The starting design is a 123-residue nanobody, modelled against an AlpA family phage regulatory protein from Gammaproteobacteria.

Target sequence: MKTSITTPKDILHLYGEQERLVQESERRQITGISRSTWWRLDKAGKVPDCRRVGGRTLWLLSDLLMWCNGKSH

Starting nanobody: QVQLQESGGGLVQAGGSLRLSCTTSGLTSSILTLSWFRQAPGEEREFVGAIIVGYGITDYADSVKGRFTISRDNAKNTFYLQMNSLKTEDTAVYYCAAISLSGKGGLRELKYWGQGTQVTVSS

A model of the two together, with the target as the first chain:
């Protein structure tokens, strides 16, 4: 029986991770796609929402992992 | 855990086409992204393109955009790099790499590499 991934805790647990904020350089390492392609997708509403902290753009790790697995909200 | 094997390399004339395969095995359901890189002698590895497994969204380096296409088969065990309009500067060893779950923590250490396949483009 396969485990359903429905919550941030589930996907973090699956990958052995804790929740954290991820900056652009690590976002690229996780998703494997360029900043220019990410920006185009963002303008089209096709990526997870970001957070702005002190002028920096950050993402929740769980949001990125969910998105890469085709399970974003 | 994830094993990758490239195949399909060879000698091809400029303007020609070639399709590379990356066969995946092991914990393949944990792969987040499959990427292609290439390395010419004396050069650093260069990003070629990537596919996000969950949505099939692709990205490409500017040098190959419009000429190369990444895809995945129905069985989800093989990824392809279709290379069209090949140029002599495309000559390199091509590698596939996967970002995947390791069970050892830290996603930055989760990239797995294949052995590489040689592509040679002659004029």
């Amino acid at each position: 029986m396969k485990t359903s991934i429905t919550t941030p805790k589930d996907i973090l647990h699956l990958y052995g991770e804790q929740e954290r904020l991820v900056q652009e350089s690590e976002r690229r390492q996780i998703t494997g796609i360029s900043r220019s392609t990410w920006w185009r997708l963002d303008k089209a509403g096709k990526v997870p929402d970001c957070r702005r902290v002190g002028g920096r753009t950050l993402w929740l790790l769980s949001d990125l992992l969910m998105w890469c697995n085709g399970k974003s909200h | 855990q994830v094993q990758l094997q490239e195949s399909g390399g060879g000698l091809v004339q400029a303007g020609g086409s070639l399709r590379l395969s990356c066969t995946t095995s092991g914990l393949t359901s944990s792969i987040l992204t499959l990427s292609w890189f290439r390395q010419a002698p004396g050069e650093e590895r260069e990003f070629v393109g990537a596919i996000i497994v969950g949505y099939g969204i692709t990205d490409y380096a500017d040098s190959v955009k419009g000429r190369f296409t990444i895809s995945r088969d129905n069985a989800k065990n093989t990824f392809y790099l279709q290379m069209n309009s090949l140029k002599t500067e495309d000559t390199a060893v091509y590698y596939c790499a996967a970002i995947s779950l390791s069970g050892k923590g830290g996603l930055r250490e989760l990239k797995y590499w294949g052995q590489g396949t040689q592509v040679t483009v002659s004029s």

Residues are numbered sequentially along each chain, not by an antibody scheme. Every structure and effect described here comes from computation rather than measurement.

All three binding loops meet the target. In CDR1, Leu32 rests on target Tyr15, Leu65 and Cys68. In CDR2, Ile52, Tyr55 and Ile57 gather around target Trp67, while Asp59 hydrogen-bonds to target Ser34 and Thr37. In CDR3, Ile99 and Leu107 lie against target Ile30, and Leu101 against Tyr15. Each step modifies the baseline, the best design so far.

## Step 1: Positions 52, 101 and 110

The binder with Ile52Leu, Leu101Tyr and Leu110Tyr is predicted to underperform the baseline, which stays. Ile52 fits among target Thr31, Ile33, Trp67 and Cys68, Leu101 meets Tyr15, and Leu110 has no lasting contact. The variant cannot be placed reliably, so the cause is unclear.

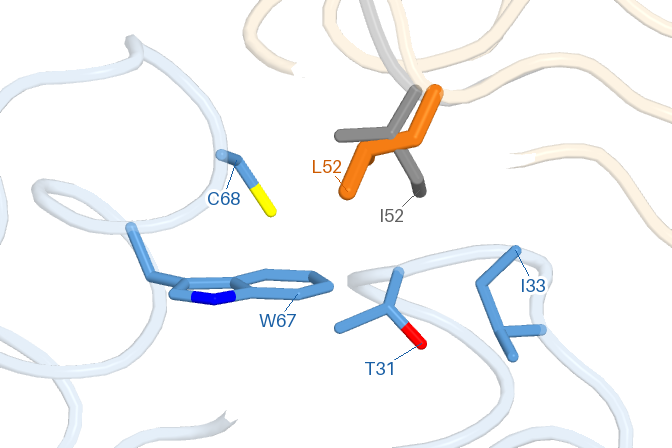
Ile52Leu beside target Thr31, Ile33, Trp67 and Cys68, with the old side chain gray, the new one orange and target residues blue. Here and below, any dashes link polar atoms that lie close in one sampled model; some don't hold up in repeat predictions, and the text doesn't count them.

## Step 2: Positions 55, 59 and 101

Between the baseline and the Tyr55Val, Asp59Glu, Leu101Asp variant, neither is the clearly better predicted binder, and the baseline stays. Val55 still touches target Trp67 but gives up tyrosine's hydrogen bonds to Ser72. Glu59 keeps the bonds to target Ser34 and Thr37, suggesting that a longer carboxylate serves. Asp101 trades target Tyr15 for Leu14.

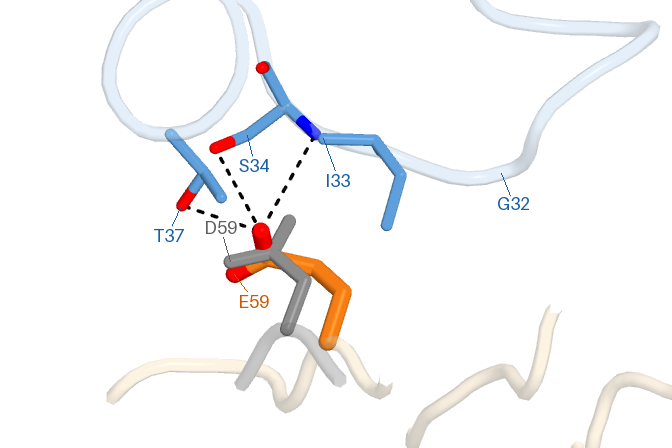
Asp59Glu beside target Ile33, Ser34 and Thr37.

## Step 3: Positions 59, 99 and 101

Incorporating Asp59Glu, Ile99Tyr and Leu101Asn is expected to reduce affinity sharply, and they are dropped. No dependable pose emerges. Since step 2 accommodates Glu59 and a polar residue at 101, suspicion falls on Tyr99, whose ring may crowd target Ile30.

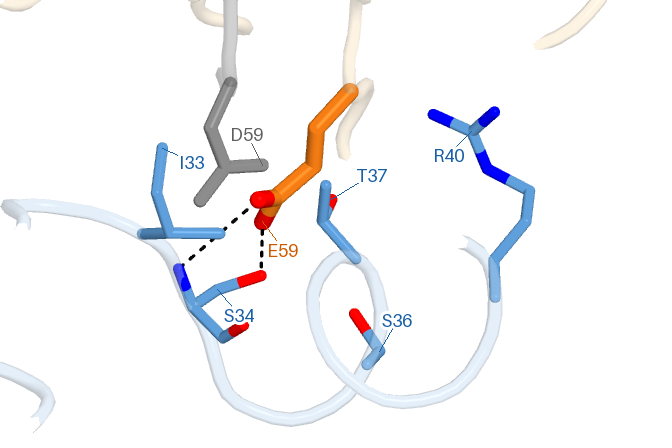
Asp59Glu beside target Ser34, Thr37 and Arg40.

## Step 4: Positions 50 and 99

The binder with Ala50Tyr and Ile99Thr is predicted to fall far short of the baseline and is discarded. Its placement is uncertain. Ala50 grazes target Gly32, where a ring may lack room, while threonine offers target Ile30 less hydrophobic surface than isoleucine does.

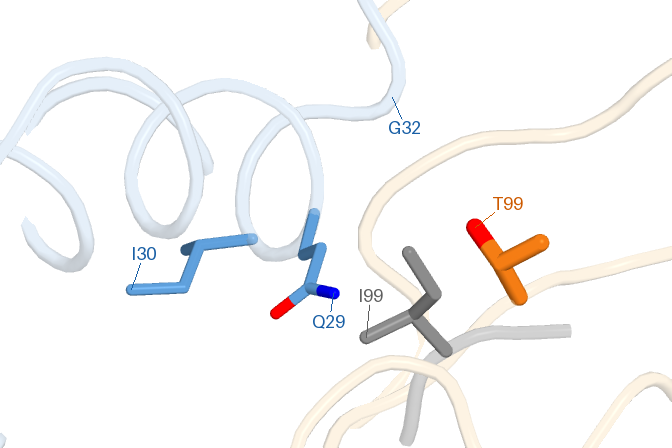
Ile99Thr beside target Gln29, Ile30 and Gly32.

## Step 5: Positions 99 and 107

Of the baseline and the Ile99Ser, Leu107Tyr variant, the better predicted binder is the baseline, which stands. Both original side chains cover target Ile30, and Leu107 also reaches Glu17 and Leu65. The variant's pose is unresolved, but a small polar group and a bulky ring plausibly fit this patch less well.

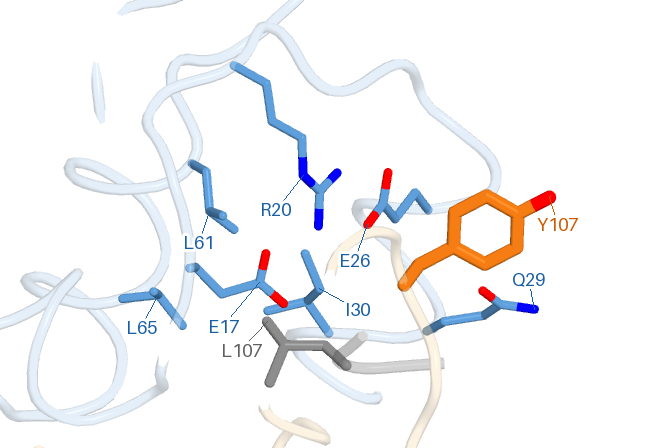
Leu107Tyr beside target Glu17, Ile30 and Leu65.

## Step 6: Positions 54, 55 and 106

Incorporating Gly54Val, Tyr55Trp and Gly106Asn is expected to leave affinity about the same, so the baseline remains. The binder shifts. Val54 touches target Gly70 instead of forming a backbone hydrogen bond with Cys68, Trp55 lies against target Trp67 and bonds to its backbone, and Asn106 finds no stable partner. A new salt bridge from Asp59 to target Arg40 may offset lost packing on Thr31 and Leu65.

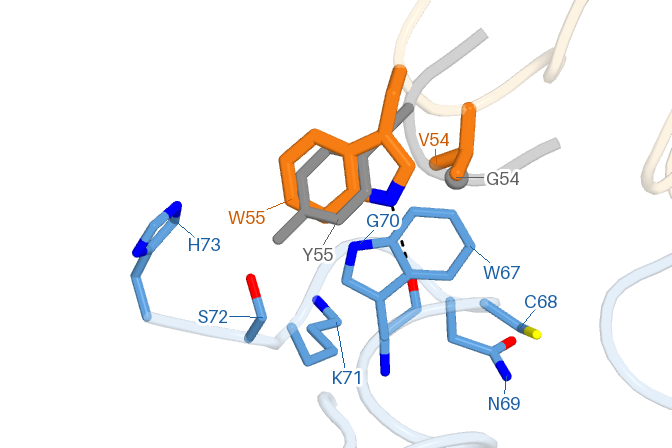
Tyr55Trp and Gly54Val beside target Trp67, Cys68, Gly70 and His73.

## Step 7: Positions 32, 53 and 54

The binder with Leu32Ile, Val53Thr and Gly54Pro is predicted to underperform the baseline and is set aside. With no trustworthy pose, explanations are tentative. Proline lacks an amide hydrogen and restricts the backbone where Gly54 bonds to target Cys68, beside the lightly touching Val53. Isoleucine's branching may also disturb the fit against target Tyr15 and Leu65.

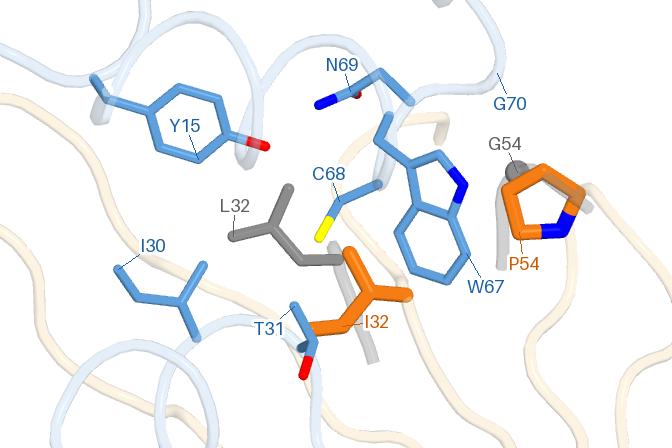
Leu32Ile and Gly54Pro beside target Tyr15, Cys68 and Asn69.

## Step 8: Positions 33, 55 and 101

Of the baseline and the Thr33Asn, Tyr55Arg, Leu101Tyr variant, the variant is by far the better predicted binder and becomes the baseline. Where Thr33 hydrogen-bonded to the backbone of target Thr31, Asn33 bonds to that of Gln29 and Ile30. Arg55 both packs against target Trp67 and bonds to its backbone, as its long chain and polar tip allow. Tyr101 keeps target Tyr15, adds Glu17, Ile30 and Leu61, and hydrogen-bonds to Glu26. Any of the three could contribute, although Tyr101 brings no net gain in step 1.

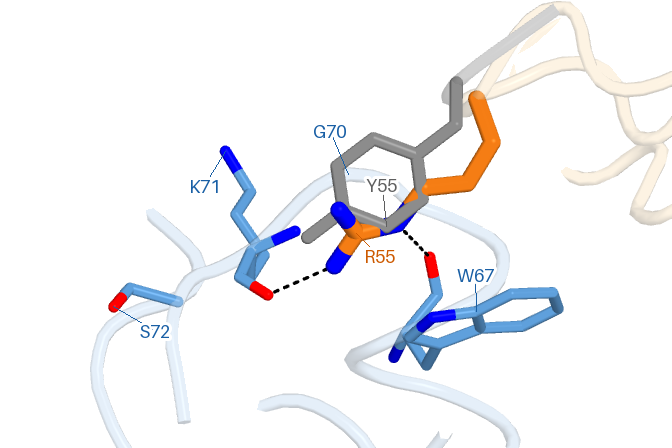
Tyr55Arg beside target Trp67, Gly70 and Ser72.

## Step 9: Positions 29, 58 and 101

Incorporating Ser29Phe, Thr58Leu and Tyr101His is not expected to alter affinity appreciably, and the baseline is kept. Phe29 gains target Leu14, and Leu58 brushes Thr37. His101 packs against target Tyr15 and bonds to its backbone but loses tyrosine's wider reach. Either that reach is dispensable or the new contacts compensate.

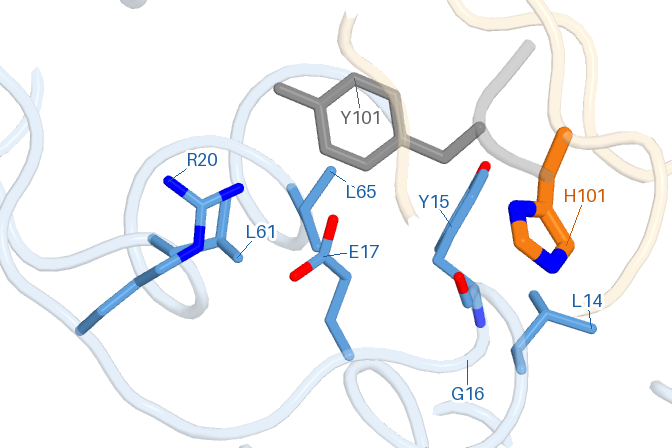
Tyr101His beside target Leu14, Tyr15 and Glu17.

## Step 10: Positions 59, 102 and 108

The binder with Asp59Phe, Ser102Tyr and Arg108Trp is predicted to bind much more weakly than the baseline and is dropped. Its position is undetermined. Phenylalanine cannot reproduce the hydrogen bonds to target Ser34 and Thr37, nor tryptophan the salt bridge to target Glu26. Tyr102 adds bulk where serine only skims target Tyr15.

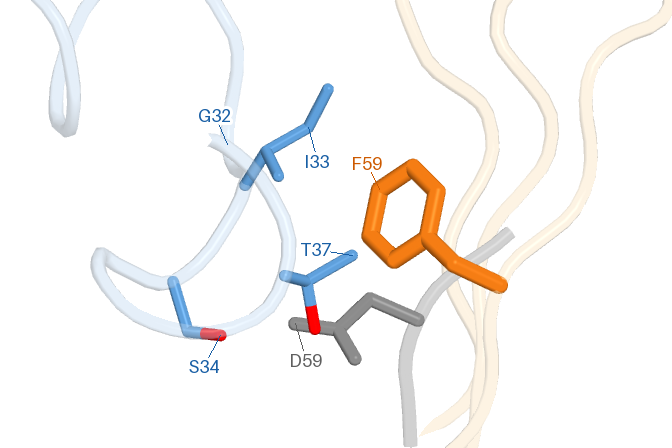
Asp59Phe beside target Ile33, Ser34 and Thr37.

## Step 11: Positions 52 and 108

Against the Ile52Phe, Arg108Asp variant, the baseline is much the better predicted binder and remains. No convincing complex results. Phenylalanine may overfill the space between target Thr31 and Trp67. Aspartate could suit nearby target Arg20, but would repel Glu26, the partner of Arg108.

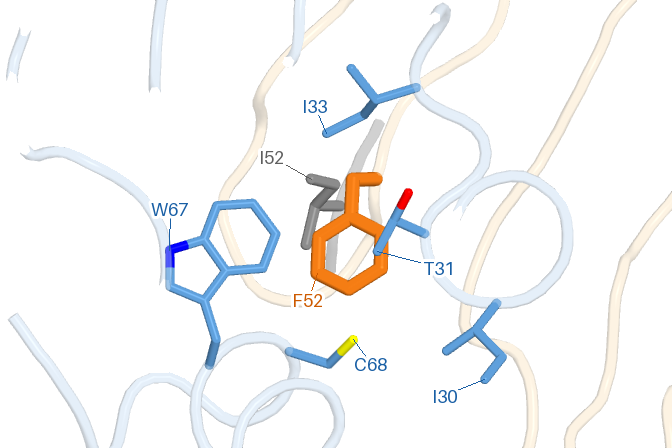
Ile52Phe beside target Thr31, Ile33, Trp67 and Cys68.

## Step 12: Positions 32 and 108

Incorporating Leu32Asp and Arg108Gln is expected to cut affinity steeply, so neither is kept. The model cannot settle on a pose. Aspartate would put a charge against target Tyr15 and Leu65, and glutamine cannot form the Glu26 salt bridge. All three replacements of Arg108 accompany large losses, though none is tested alone.

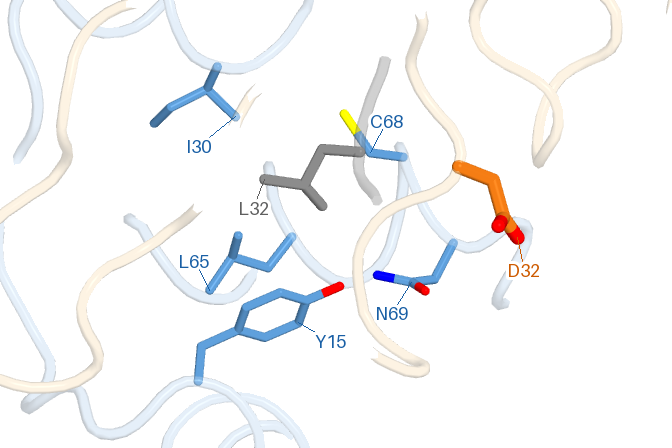
Leu32Asp, with the variant laid onto the earlier design's pose, beside target Tyr15, Leu65 and Cys68.

## Step 13: Positions 52 and 110

The binder with Ile52Leu and Leu110Tyr is predicted to outbind the baseline and replaces it. Leu52 keeps target Thr31, Trp67 and Cys68, while binder Ile57 picks up Ile33. Tyr110 reaches target Gln29, as Ile99 now does too, perhaps outweighing the loss of Gly54's backbone bond to Cys68. Both substitutions appear in step 1, which lacks only Asn33 and Arg55 from this design, so one or both of those residues appear to make the difference.

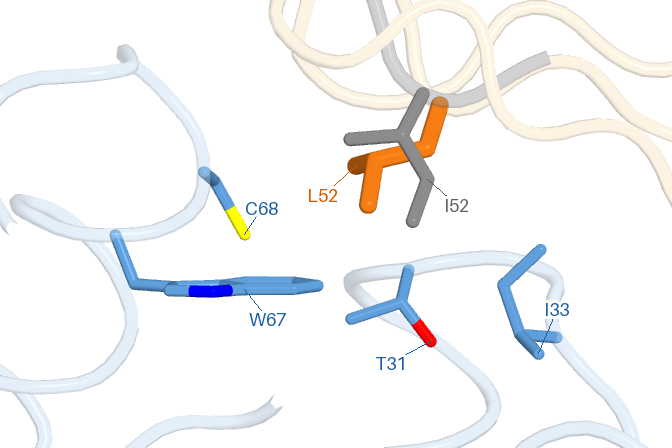
Ile52Leu beside target Thr31, Ile33, Trp67 and Cys68.

## Step 14: Positions 54, 104 and 105

Of the baseline and the Gly54Ala, Lys104Pro, Gly105Arg variant, the baseline is predicted to bind far better, and it stays. Ala54 meets target Asn69, Pro104 grazes Gly16, and position 105 has no lasting contact before or after. Binder Arg108 loses a backbone hydrogen bond to target Gln29, but these small changes hardly explain the drop.

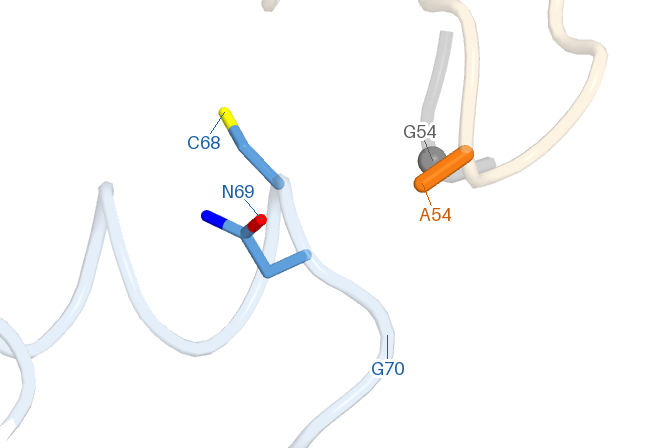
Gly54Ala beside target Cys68, Asn69 and Gly70.

## Step 15: Positions 54 and 102

Incorporating Gly54Ala and Ser102Gly is expected to make little difference to affinity, and the baseline holds. Ala54 again meets target Asn69, and Gly102 lightly touches Leu14. The Arg108 bond to target Gln29 disappears here too, so neither its loss nor Ala54 readily explains step 14.

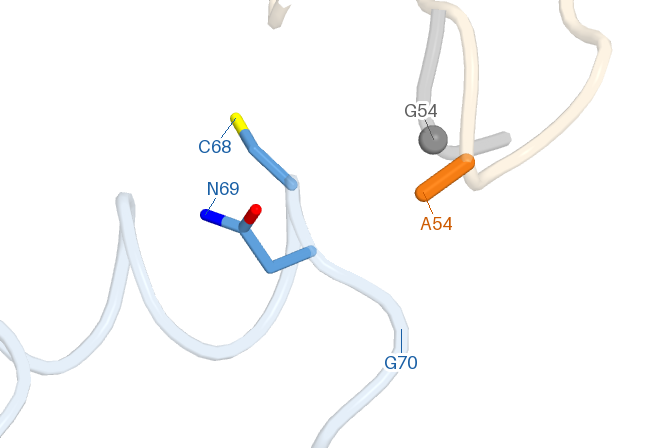
Gly54Ala beside target Cys68, Asn69 and Gly70.

## Step 16: Positions 54 and 105

The binder with Gly54Ala and Gly105Arg is predicted to lag far behind the baseline and is discarded. Ala54 sits as before and Arg105 finds no partner, yet binder Leu32, Asn33 and Ala50 lose contacts with target Tyr15, Gln29 and Gly32, respectively. Glycine may permit a CDR3 conformation that arginine disfavors.

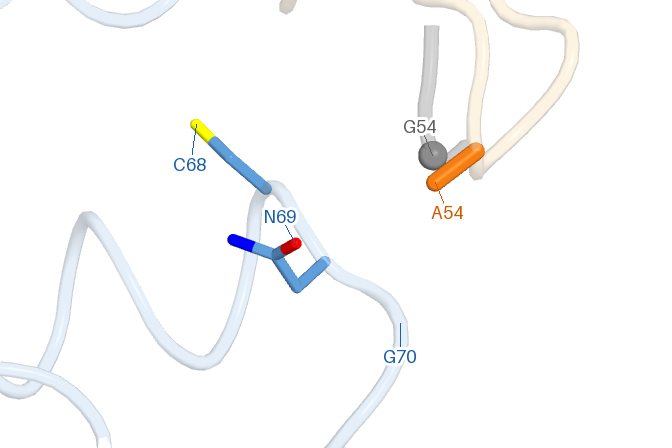
Gly54Ala beside target Cys68, Asn69 and Gly70.

## Step 17: Positions 55 and 57

Between the baseline and the Arg55Ser, Ile57Met variant, predicted binding strongly favors the baseline, which is retained. Ser55 only brushes target Trp67, losing arginine's bonds to the backbone there and at Ser72. Met57 keeps target Leu41 but releases Ile33 and Trp67, and the binder shifts. Loosening two contacts with Trp67 at once is a likely cause.

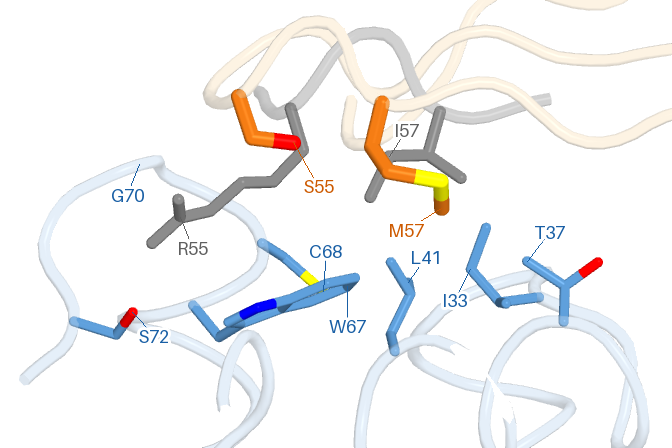
Arg55Ser and Ile57Met beside target Ile33, Leu41, Trp67 and Ser72.

## Step 18: Positions 102 and 105

Incorporating Ser102Gly and Gly105Arg is expected to reduce affinity, and they are dropped. Gly102 skims target Leu14 and Tyr15, while Arg105 again makes no steady contact. Every variant containing Arg105 loses ground, whereas Gly102 is tolerated in step 15, which points to an indirect effect of position 105 on the loop.

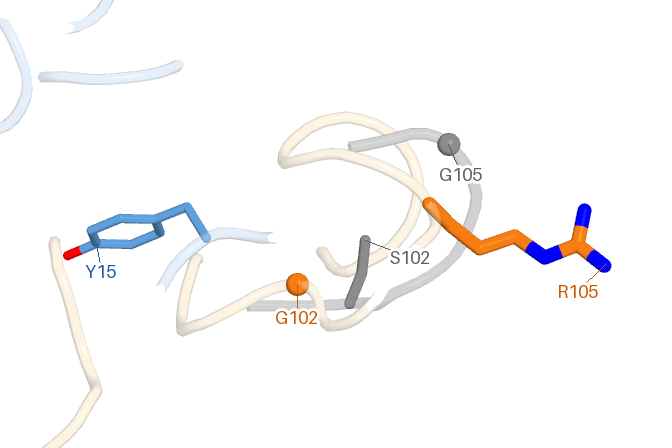
Ser102Gly and Gly105Arg beside target Tyr15.

## The design and its target

The best design, from step 13, carries Thr33Asn, Ile52Leu, Tyr55Arg, Leu101Tyr and Leu110Tyr. Its interface is confidently modelled, and its predicted binding is far better than that of the starting design.

Final nanobody: QVQLQESGGGLVQAGGSLRLSCTTSGLTSSILNLSWFRQAPGEEREFVGAILVGRGITDYADSVKGRFTISRDNAKNTFYLQMNSLKTEDTAVYYCAAISYSGKGGLREYKYWGQGTQVTVSS

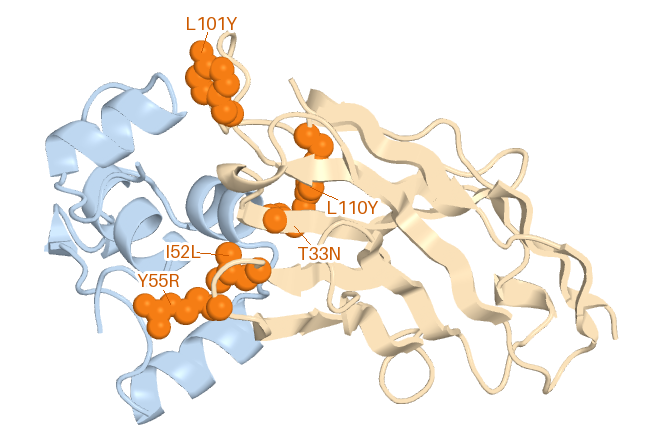
The whole final complex, with the target pale blue, the binder pale orange and the side chains that differ from the start as orange spheres.

Because the substitutions come in groups, preferences at single positions are inferences. The predictions favor aliphatic side chains on the target's hydrophobic patches: binder Leu32 and Leu107 around Tyr15, Ile30 and Leu65, and Leu52 and Ile57 around Trp67. Position 55 does well with arginine, which also packs against Trp67 and hydrogen-bonds to the target backbone. Ile99 and Tyr110 cover target Gln29, and a ring at 101, tyrosine or histidine, suits target Tyr15.

The favored polar contacts are Asn33 to the target backbone at Gln29, a carboxylate at 59 to target Ser34 and Thr37, and Arg108 to target Glu26. The predictions argue against aromatic bulk at 50, 52, 59 and 99, small polar residues at 99, and a charge at 32. They also disfavor losing the positive charge at 108, weakening the packing at 55 and 57 together, and replacing Gly105 with arginine.